The target was the biopolymer transporter ExbD from Sphingomonas, with this sequence: MKKTLLTSAALGLMAGPVAAAEAPLMIGVTMTGEAAAQVAIDGDQFVLPDEQERMSAALQALPDKSRPVTIAVLGKVAAPYRVIGGILYLTQSAGFTQITVLNEPPAG

The starting design was a minibinder of 76 residues: QNSSSKRSNLTPEEYFKNAFRGPGKVIEDAEMFLELLLAHPGITFHFSKKQIRELKRNMKKSPKLARLYREVKKAQ

This is the structural model for those sequences.
Amino acid sequence: MKKTLLTSAALGLMAGPVAAAEAPLMIGVTMTGEAAAQVAIDGDQFVLPDEQERMSAALQALPDKSRPVTIAVLGKVAAPYRVIGGILYLTQSAGFTQITVLNEPPAG
Amino acid sequence: QNSSSKRSNLTPEEYFKNAFRGPGKVIEDAEMFLELLLAHPGITFHFSKKQIRELKRNMKKSPKLARLYREVKKAQ
């Protein structure tokens, strides 16, 4: 009765998960009225000014504050300086340090 | 009266409250925005061609706006 078992395994450990998300954070701004806007952050929607505190909390809860942020105007009209400035200030106050603002609506 | 010195350190909440107080004033809103950029020099703001045309027009009406714009451009 012969039982010969040869077990030799050299395995590379290259199957680890990669969770590094280095894409810029996108914040989309759409004017909905003269003094009202809707802001999209990472798929979540916020109605300003009414949801300012909820938006601020969401920004503060995001990890990786060195991540580049792009604040971009959506829709057909540019956001007023007071609106875009407010969104910018909340984003900076949440700890983000690399913020680029594009206040030019898409070509129409 | 130096009420402007009380506004030099507006919180984000105070800024938003002022920003959404109904119809804005284009020159005043631009001045407040440029002051915000000067207070936070790590931020990059790209003025559109439309914004630059509007600023040039309004700087003729507001020496303060013209000064703020020059300071922002120098800091960037």

All structures and outcomes described here were computed rather than measured, and remain unverified predictions.

The site on the target had two adjoining parts. One was a helix presenting Tyr81, Arg82, Leu88, Tyr89 and Gln92, with Gly85 and Gly86 leaving room for large side chains to approach. The other was an exposed strand edge around Ile99 and Val101, leading into a loop at Asn103 and Glu104. In the starting model, the binder's second and third helices covered the target helix, while binder residues 43 to 46 ran alongside the strand. Each variant was compared with the best design up to that point, called the parent sequence. Residues numbered above 76 always belong to the target.

A30Q is worth a look, because it greatly improved predicted binding. Position 30, in the binder's third helix, lay against target Tyr81 before and after the substitution. Glutamine reaches further than alanine and may have suited the partly polar tyrosine better. The binder also shifted, bringing its Phe16 onto Arg82 and Gly85 and moving its Glu13 away from the like charge of target Glu53, so the benefit need not have been local. A30Q was carried forward.

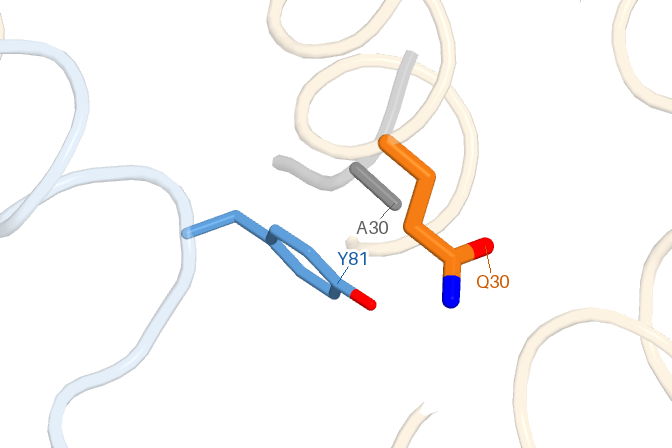
A30Q beside target Tyr81, with the old side chain in gray, the new one in orange and the target in blue. These views use one predicted model apiece and draw its polar contacts as dashes; the description keeps to bonds found in a majority of the models.

With F33R, the modelled association deteriorated sharply. Binder Phe33, also in the third helix, had occupied a patch formed by Tyr81, Ile84, Gly85 and Leu88. Arginine hydrogen-bonded to Tyr81 but left the rest of the patch, and the pose shifted. A new polar bond was apparently poor compensation for uncovering a nonpolar surface.

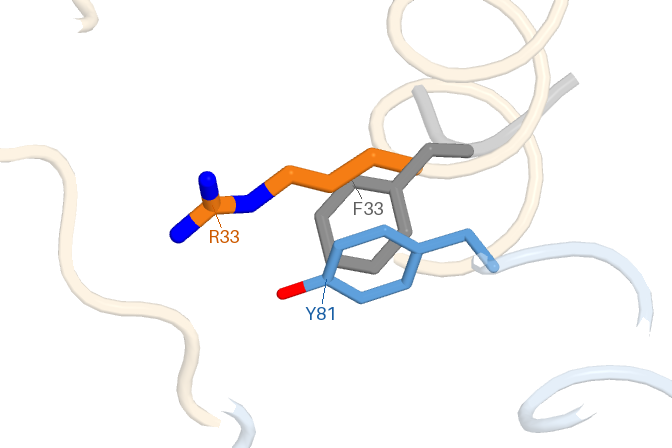
F33R near target Tyr81, with the old binder laid onto the new pose.

When F47P was assessed, it was predicted to outperform the parent sequence. Neither residue made much contact from this loop position just after the binder's strand. Its neighbours gained, however: binder His46 formed a backbone hydrogen bond with Asn103, and binder Lys49 another with Glu104. Proline restricts the backbone and may have held it in a shape that extended the strand pairing. F47P was retained.

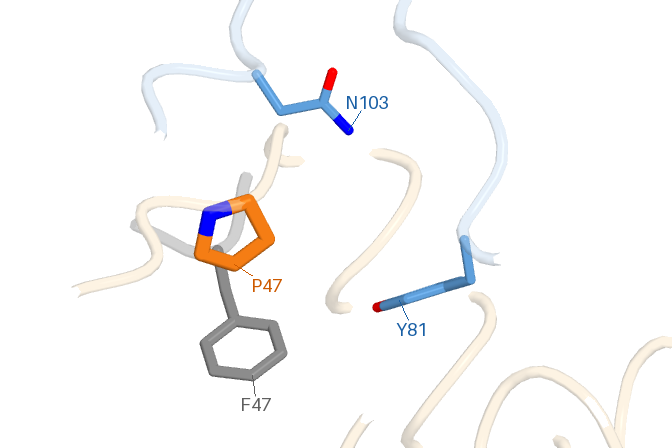
F47P with target Tyr81 and Asn103.

The outcome of Q30F was a large loss of predicted binding. Phenylalanine still touched Tyr81, but the binder shifted and its Phe16 lost the contacts with Arg82 and Gly85 that had come with glutamine. Since both alanine and phenylalanine fared much worse, the position seemed to prefer a flexible, polar side chain to a simply larger one.

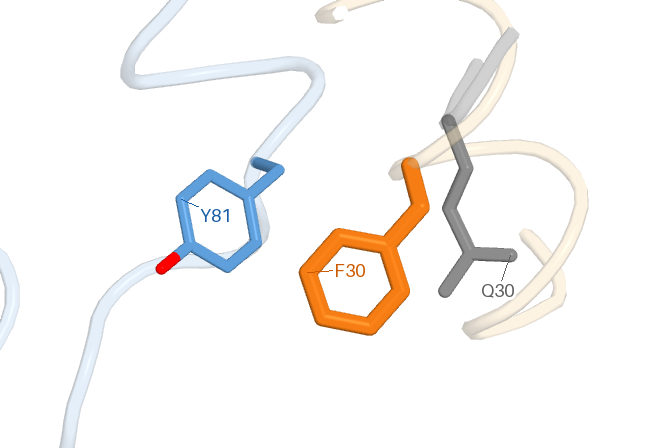
Q30F beside target Tyr81.

For the G24D variant, the computed affinity declined. Binder position 24 lay in a loop and only grazed Arg82 with either residue. An acid near an arginine might look attractive, yet the existing salt bridge from binder Asp29 to Arg82 disappeared. Glycine permits backbone angles that other residues resist, so replacing it may have reshaped the loop.

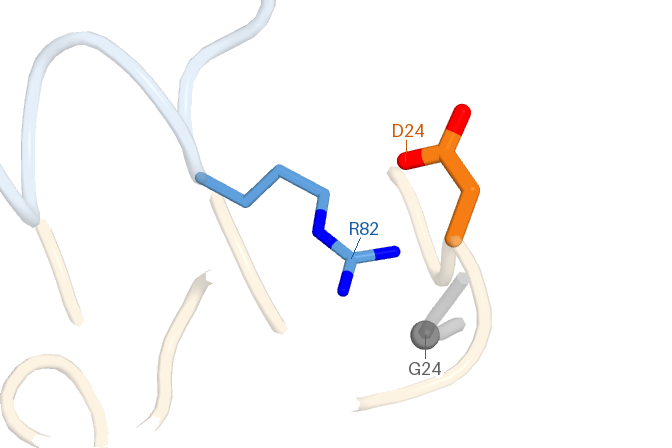
G24D near target Arg82.

I43N deserves attention because it impaired predicted binding. From the binder's strand, Ile43 had touched both Leu88 and Ile99, bridging the two parts of the site. Asparagine hydrogen-bonded to the backbone of Ile99 but lost Leu88, and binder Gly42 lost its own backbone bond to Ile99. This junction probably needed a nonpolar side chain.

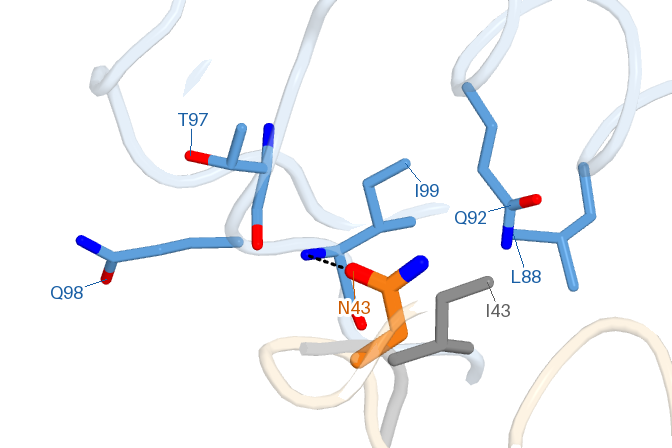
I43N among target Leu88, Gln92 and Ile99.

With A19V+I43L+E54P, the predicted association weakened greatly. In the parent sequence, Ala19 had engaged target Arg82, Ile43 had met Leu88 and Ile99, and Glu54 had made no lasting contact. The variant could not be placed reliably on the target, so its contacts offered no explanation. Proline may have disrupted the binder's fourth helix, but the substitutions were not separated.

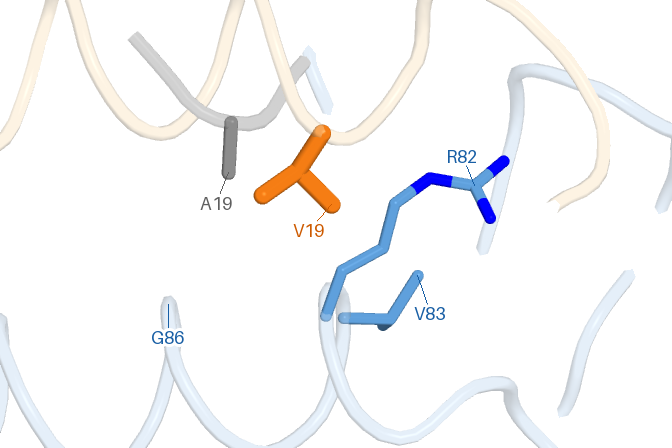
A19V with target Arg82, Val83 and Gly86.

On assessment, F33Y was predicted to underperform the parent sequence. Tyrosine reached the same target residues as phenylalanine, namely Tyr81, Ile84, Gly85 and Leu88, so these contacts did not explain the decline. One possibility is that the added hydroxyl was costly to bury in a nonpolar patch without a hydrogen-bonding partner.

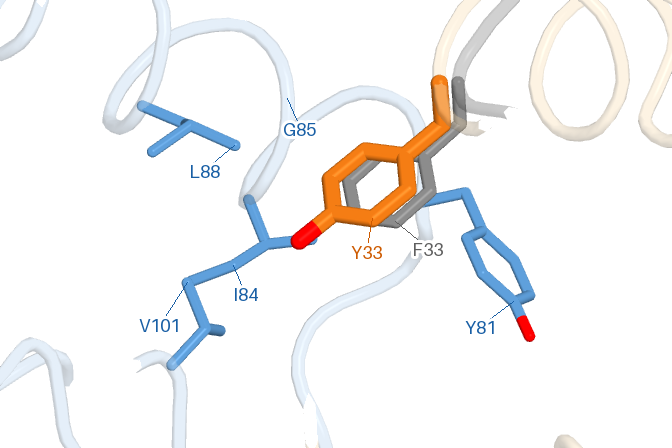
F33Y among target Tyr81, Ile84, Gly85, Leu88 and Val101.

The outcome of L10E was no real change in predicted binding. In this parent sequence, loop residue Leu10 had no persistent contact with the target, and glutamate made none either. That probably explains why so large a chemical change was tolerated. Leucine was kept.

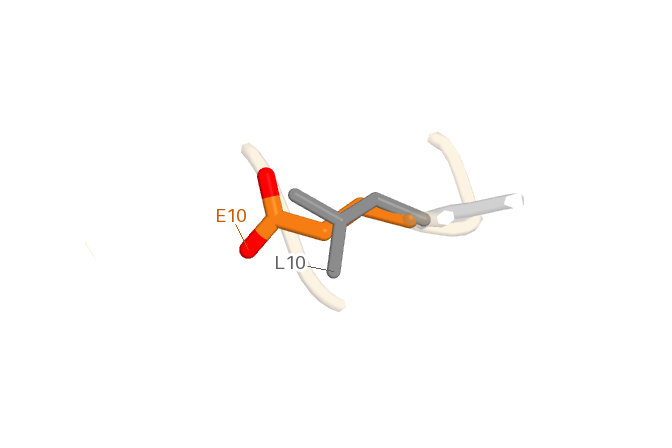
L10E, with no target residue close enough to be drawn.

For the F45Y variant, the computed affinity held steady. Both rings extended from the binder's strand to rest against Tyr81, Val101 and Asn103, and tyrosine added a hydrogen bond to Asn103. Unlike the hydroxyl at binder position 33, this one found a partner, which may have just repaid the cost of leaving water. The parent sequence was unchanged.

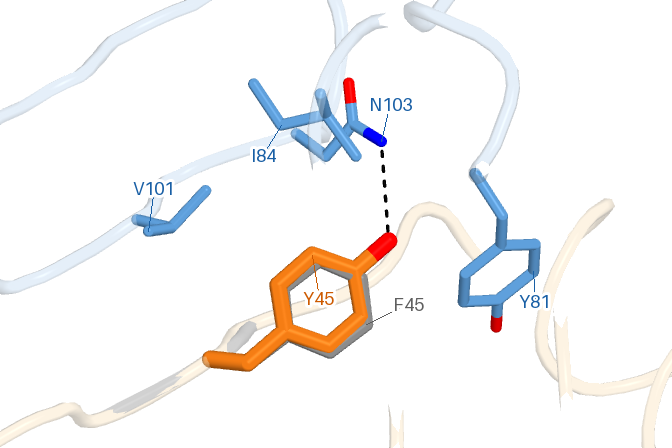
F45Y among target Tyr81, Ile84, Val101 and Asn103.

Q51Y is instructive because it weakened modelled binding. Gln51, in the binder's fourth helix, had formed hydrogen bonds involving Ala79, Tyr81 and Asn103. Tyrosine kept those to Ala79 and Asn103 and added contact with Ala78, but the bond to Tyr81 was lost, as was the one between binder Lys49 and Glu104. The ring may have been too bulky for this polar network.

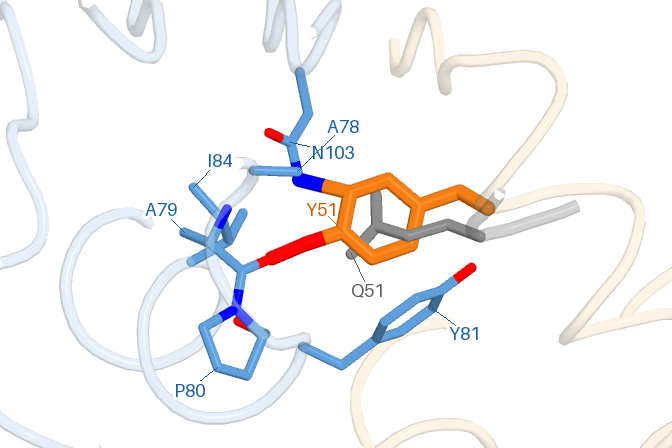
Q51Y with target Ala78, Ala79, Tyr81 and Asn103.

With G24S, the predicted association deteriorated. Serine, like glycine, scarcely reached Arg82, but binder Ala19 lost its hold on that arginine and the salt bridge from binder Asp29 again disappeared. Because a small neutral residue and an acidic one both disturbed this region, the loop's backbone shape was a likelier cause than charge.

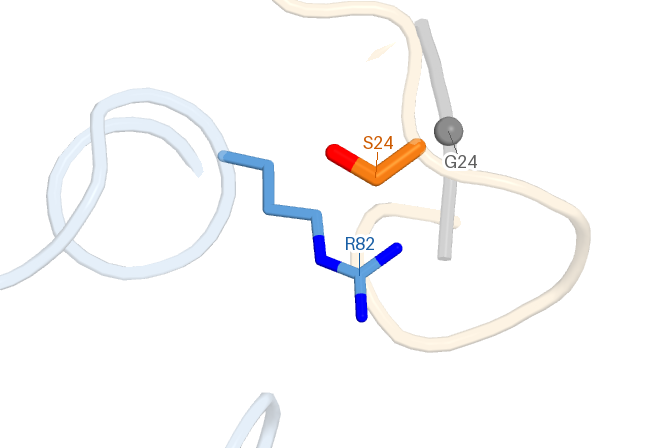
G24S near target Arg82.

When N9K+L36Y+F45Y was assessed, it was predicted to outperform the parent sequence. Binder position 9 stayed clear of the target, and Tyr45 again hydrogen-bonded to Asn103. In the binder's third helix, Leu36 had touched only Leu88, whereas Tyr36 also lay against Tyr89 and hydrogen-bonded to Gln92. Tyrosine suits such a boundary between nonpolar and polar surface. As F45Y alone had been neutral, L36Y was a plausible contributor, although no variant isolated it. All three substitutions were carried forward.

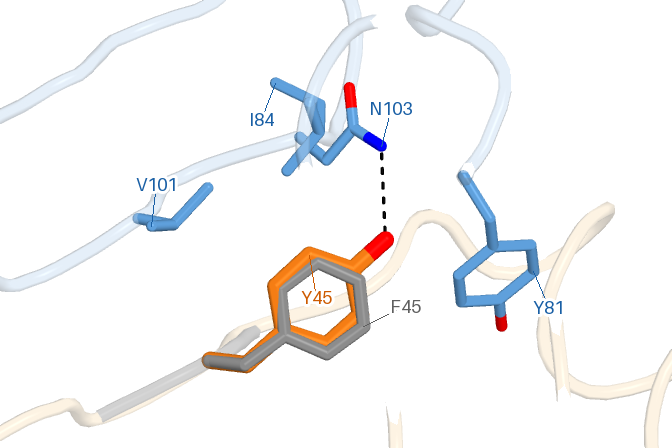
F45Y in the combined variant, with target Tyr81, Ile84, Val101 and Asn103.

The outcome of Y15E was a large loss of computed binding. Tyr15, in the binder's second helix, had hydrogen-bonded to Arg82, while glutamate made no stable contact with the target. Despite its complementary charge, the shorter side chain perhaps could not reach the arginine from this position.

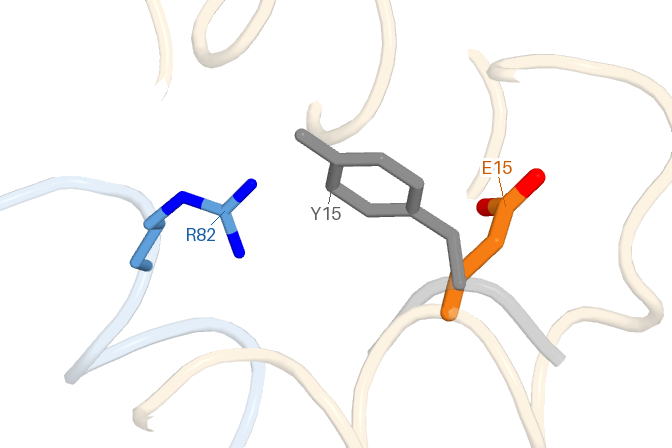
Y15E near target Arg82.

For the K17R+A19M+H46M variant, the predicted affinity declined. Binder Arg17 kept lysine's contact with Tyr89 and added a backbone hydrogen bond with target Gln52. Binder Met19 gave up alanine's hold on Arg82 in exchange for target Leu48, Val83 and Gly86, and binder Tyr15 also lost its bond to Arg82. In the binder's strand, Met46 preserved the backbone pairing but no longer rested against Val101. The looser grip on Arg82 may have mattered, though no single substitution could be blamed.

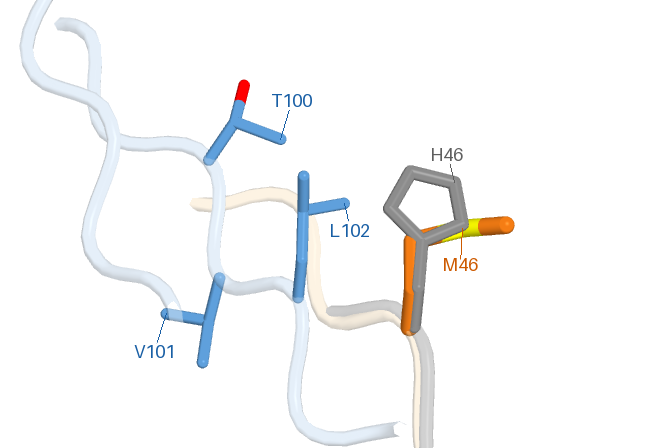
H46M beside target Thr100, Val101 and Leu102.

A19L merits a look because it impaired predicted binding. In the binder's loop, alanine had lain against Arg82 and shared a backbone hydrogen bond with it. Leucine touched Gly86 instead, and the bond from binder Tyr15 to Arg82 was lost once more. The resemblance to methionine suggested that a larger side chain here drew the loop away from the arginine.

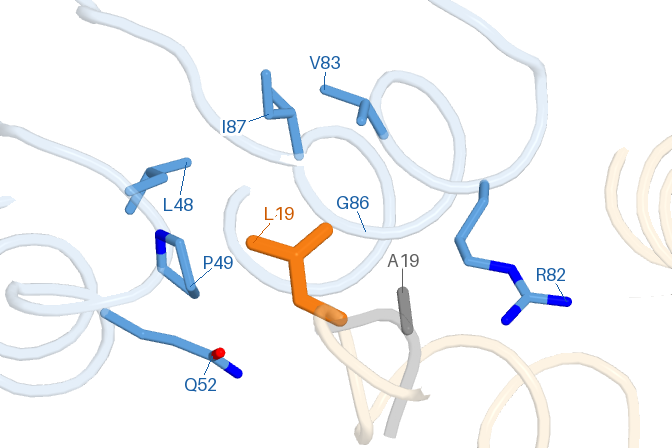
A19L among target Leu48, Arg82, Val83 and Gly86.

With Y15Q, the modelled association deteriorated greatly. Glutamine lost tyrosine's hydrogen bond to Arg82 and found no lasting replacement, while binder Ala19 and Gly22 lost their backbone bonds to the same residue. Since neutral glutamine and charged glutamate both fared badly, the length and rigid ring of tyrosine probably helped to organize this region.

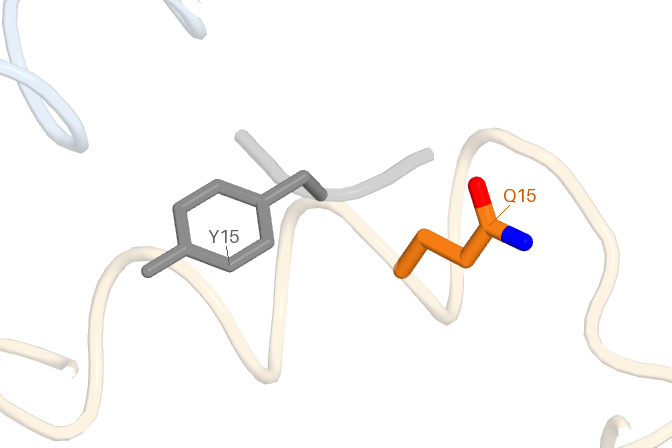
Y15Q, with the old binder laid onto the new pose and no target residue close enough to be drawn.

On assessment, P47V was predicted to fall far short of the parent sequence. Proline had only brushed Asn103 and Glu104, and valine made similarly faint contact with these and Tyr81, so the contacts did not account for the loss. Proline's advantage over both phenylalanine and valine was consistent with a role in shaping the binder's backbone.

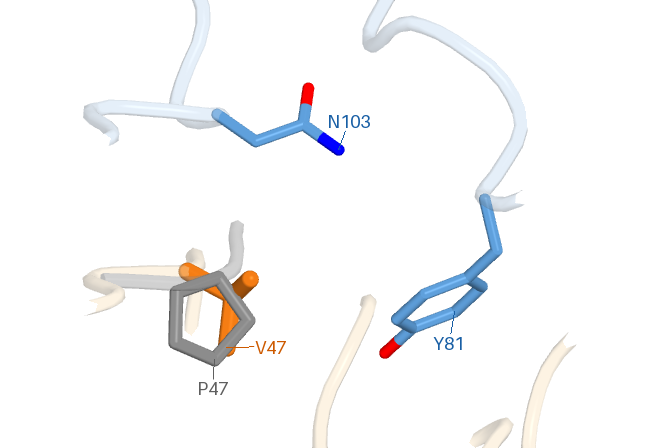
P47V with target Tyr81 and Asn103.

The outcome of S4K+T44I+Y45F was no real change in predicted binding. Position 4, in the binder's first helix, remained off the interface. Binder Ile44 made the same backbone bonds to Ile99 and Val101 as threonine, as expected of a pairing that does not use the side chain. Binder Phe45 lost the hydrogen bond to Asn103 but kept the ring contacts, in agreement with the earlier neutral result at this position. These substitutions were not retained.

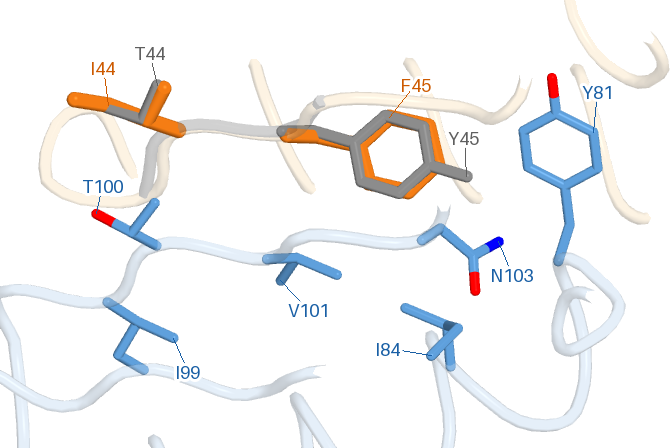
Y45F and T44I with target Tyr81, Ile99, Thr100, Val101 and Asn103.

The best design overall carried N9K+A30Q+L36Y+F45Y+F47P. It had a confidently modelled interface and was predicted to bind far better than the starting design. Its sequence was: QNSSSKRSKLTPEEYFKNAFRGPGKVIEDQEMFLEYLLAHPGITYHPSKKQIRELKRNMKKSPKLARLYREVKKAQ

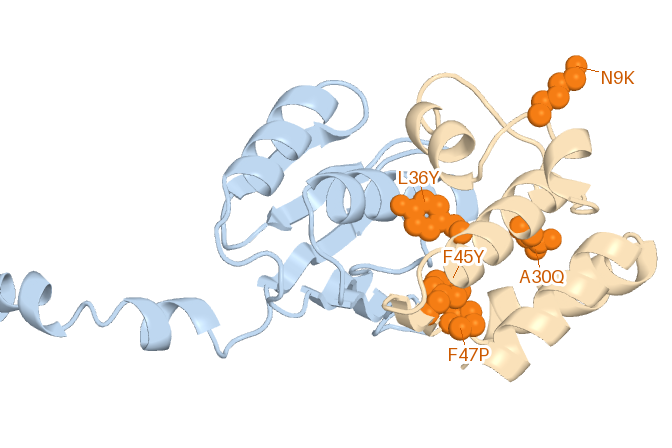
The whole final complex, with the target in pale blue, the binder in pale orange and the side chains that differ from the start as orange spheres.

Against the target helix, the predictions favored phenylalanine at binder position 33 to cover the patch around Ile84 and Leu88, glutamine at 30 beside Tyr81, and nonpolar isoleucine at 43 between Leu88 and Ile99. Tyrosine at 36 appeared to suit Tyr89 and Gln92, although it was tested only in combination. Around target Arg82, they favored keeping the binder's arrangement intact: tyrosine at 15, a small alanine at 19, glycine at 24 and the salt bridge from Asp29.

Along the target strand, the predictions favored backbone pairing through binder residues 42, 44 and 46, with either phenylalanine or tyrosine at 45, proline at 47 and glutamine at 51. They argued against polar groups at 33 and 43, aromatic bulk at 30 and 51, larger residues at 19 and 24, and replacement of Tyr15 or Pro47. A new hydrogen bond or a complementary charge did not improve predicted binding when it cost existing nonpolar contacts or disturbed the hold on Arg82.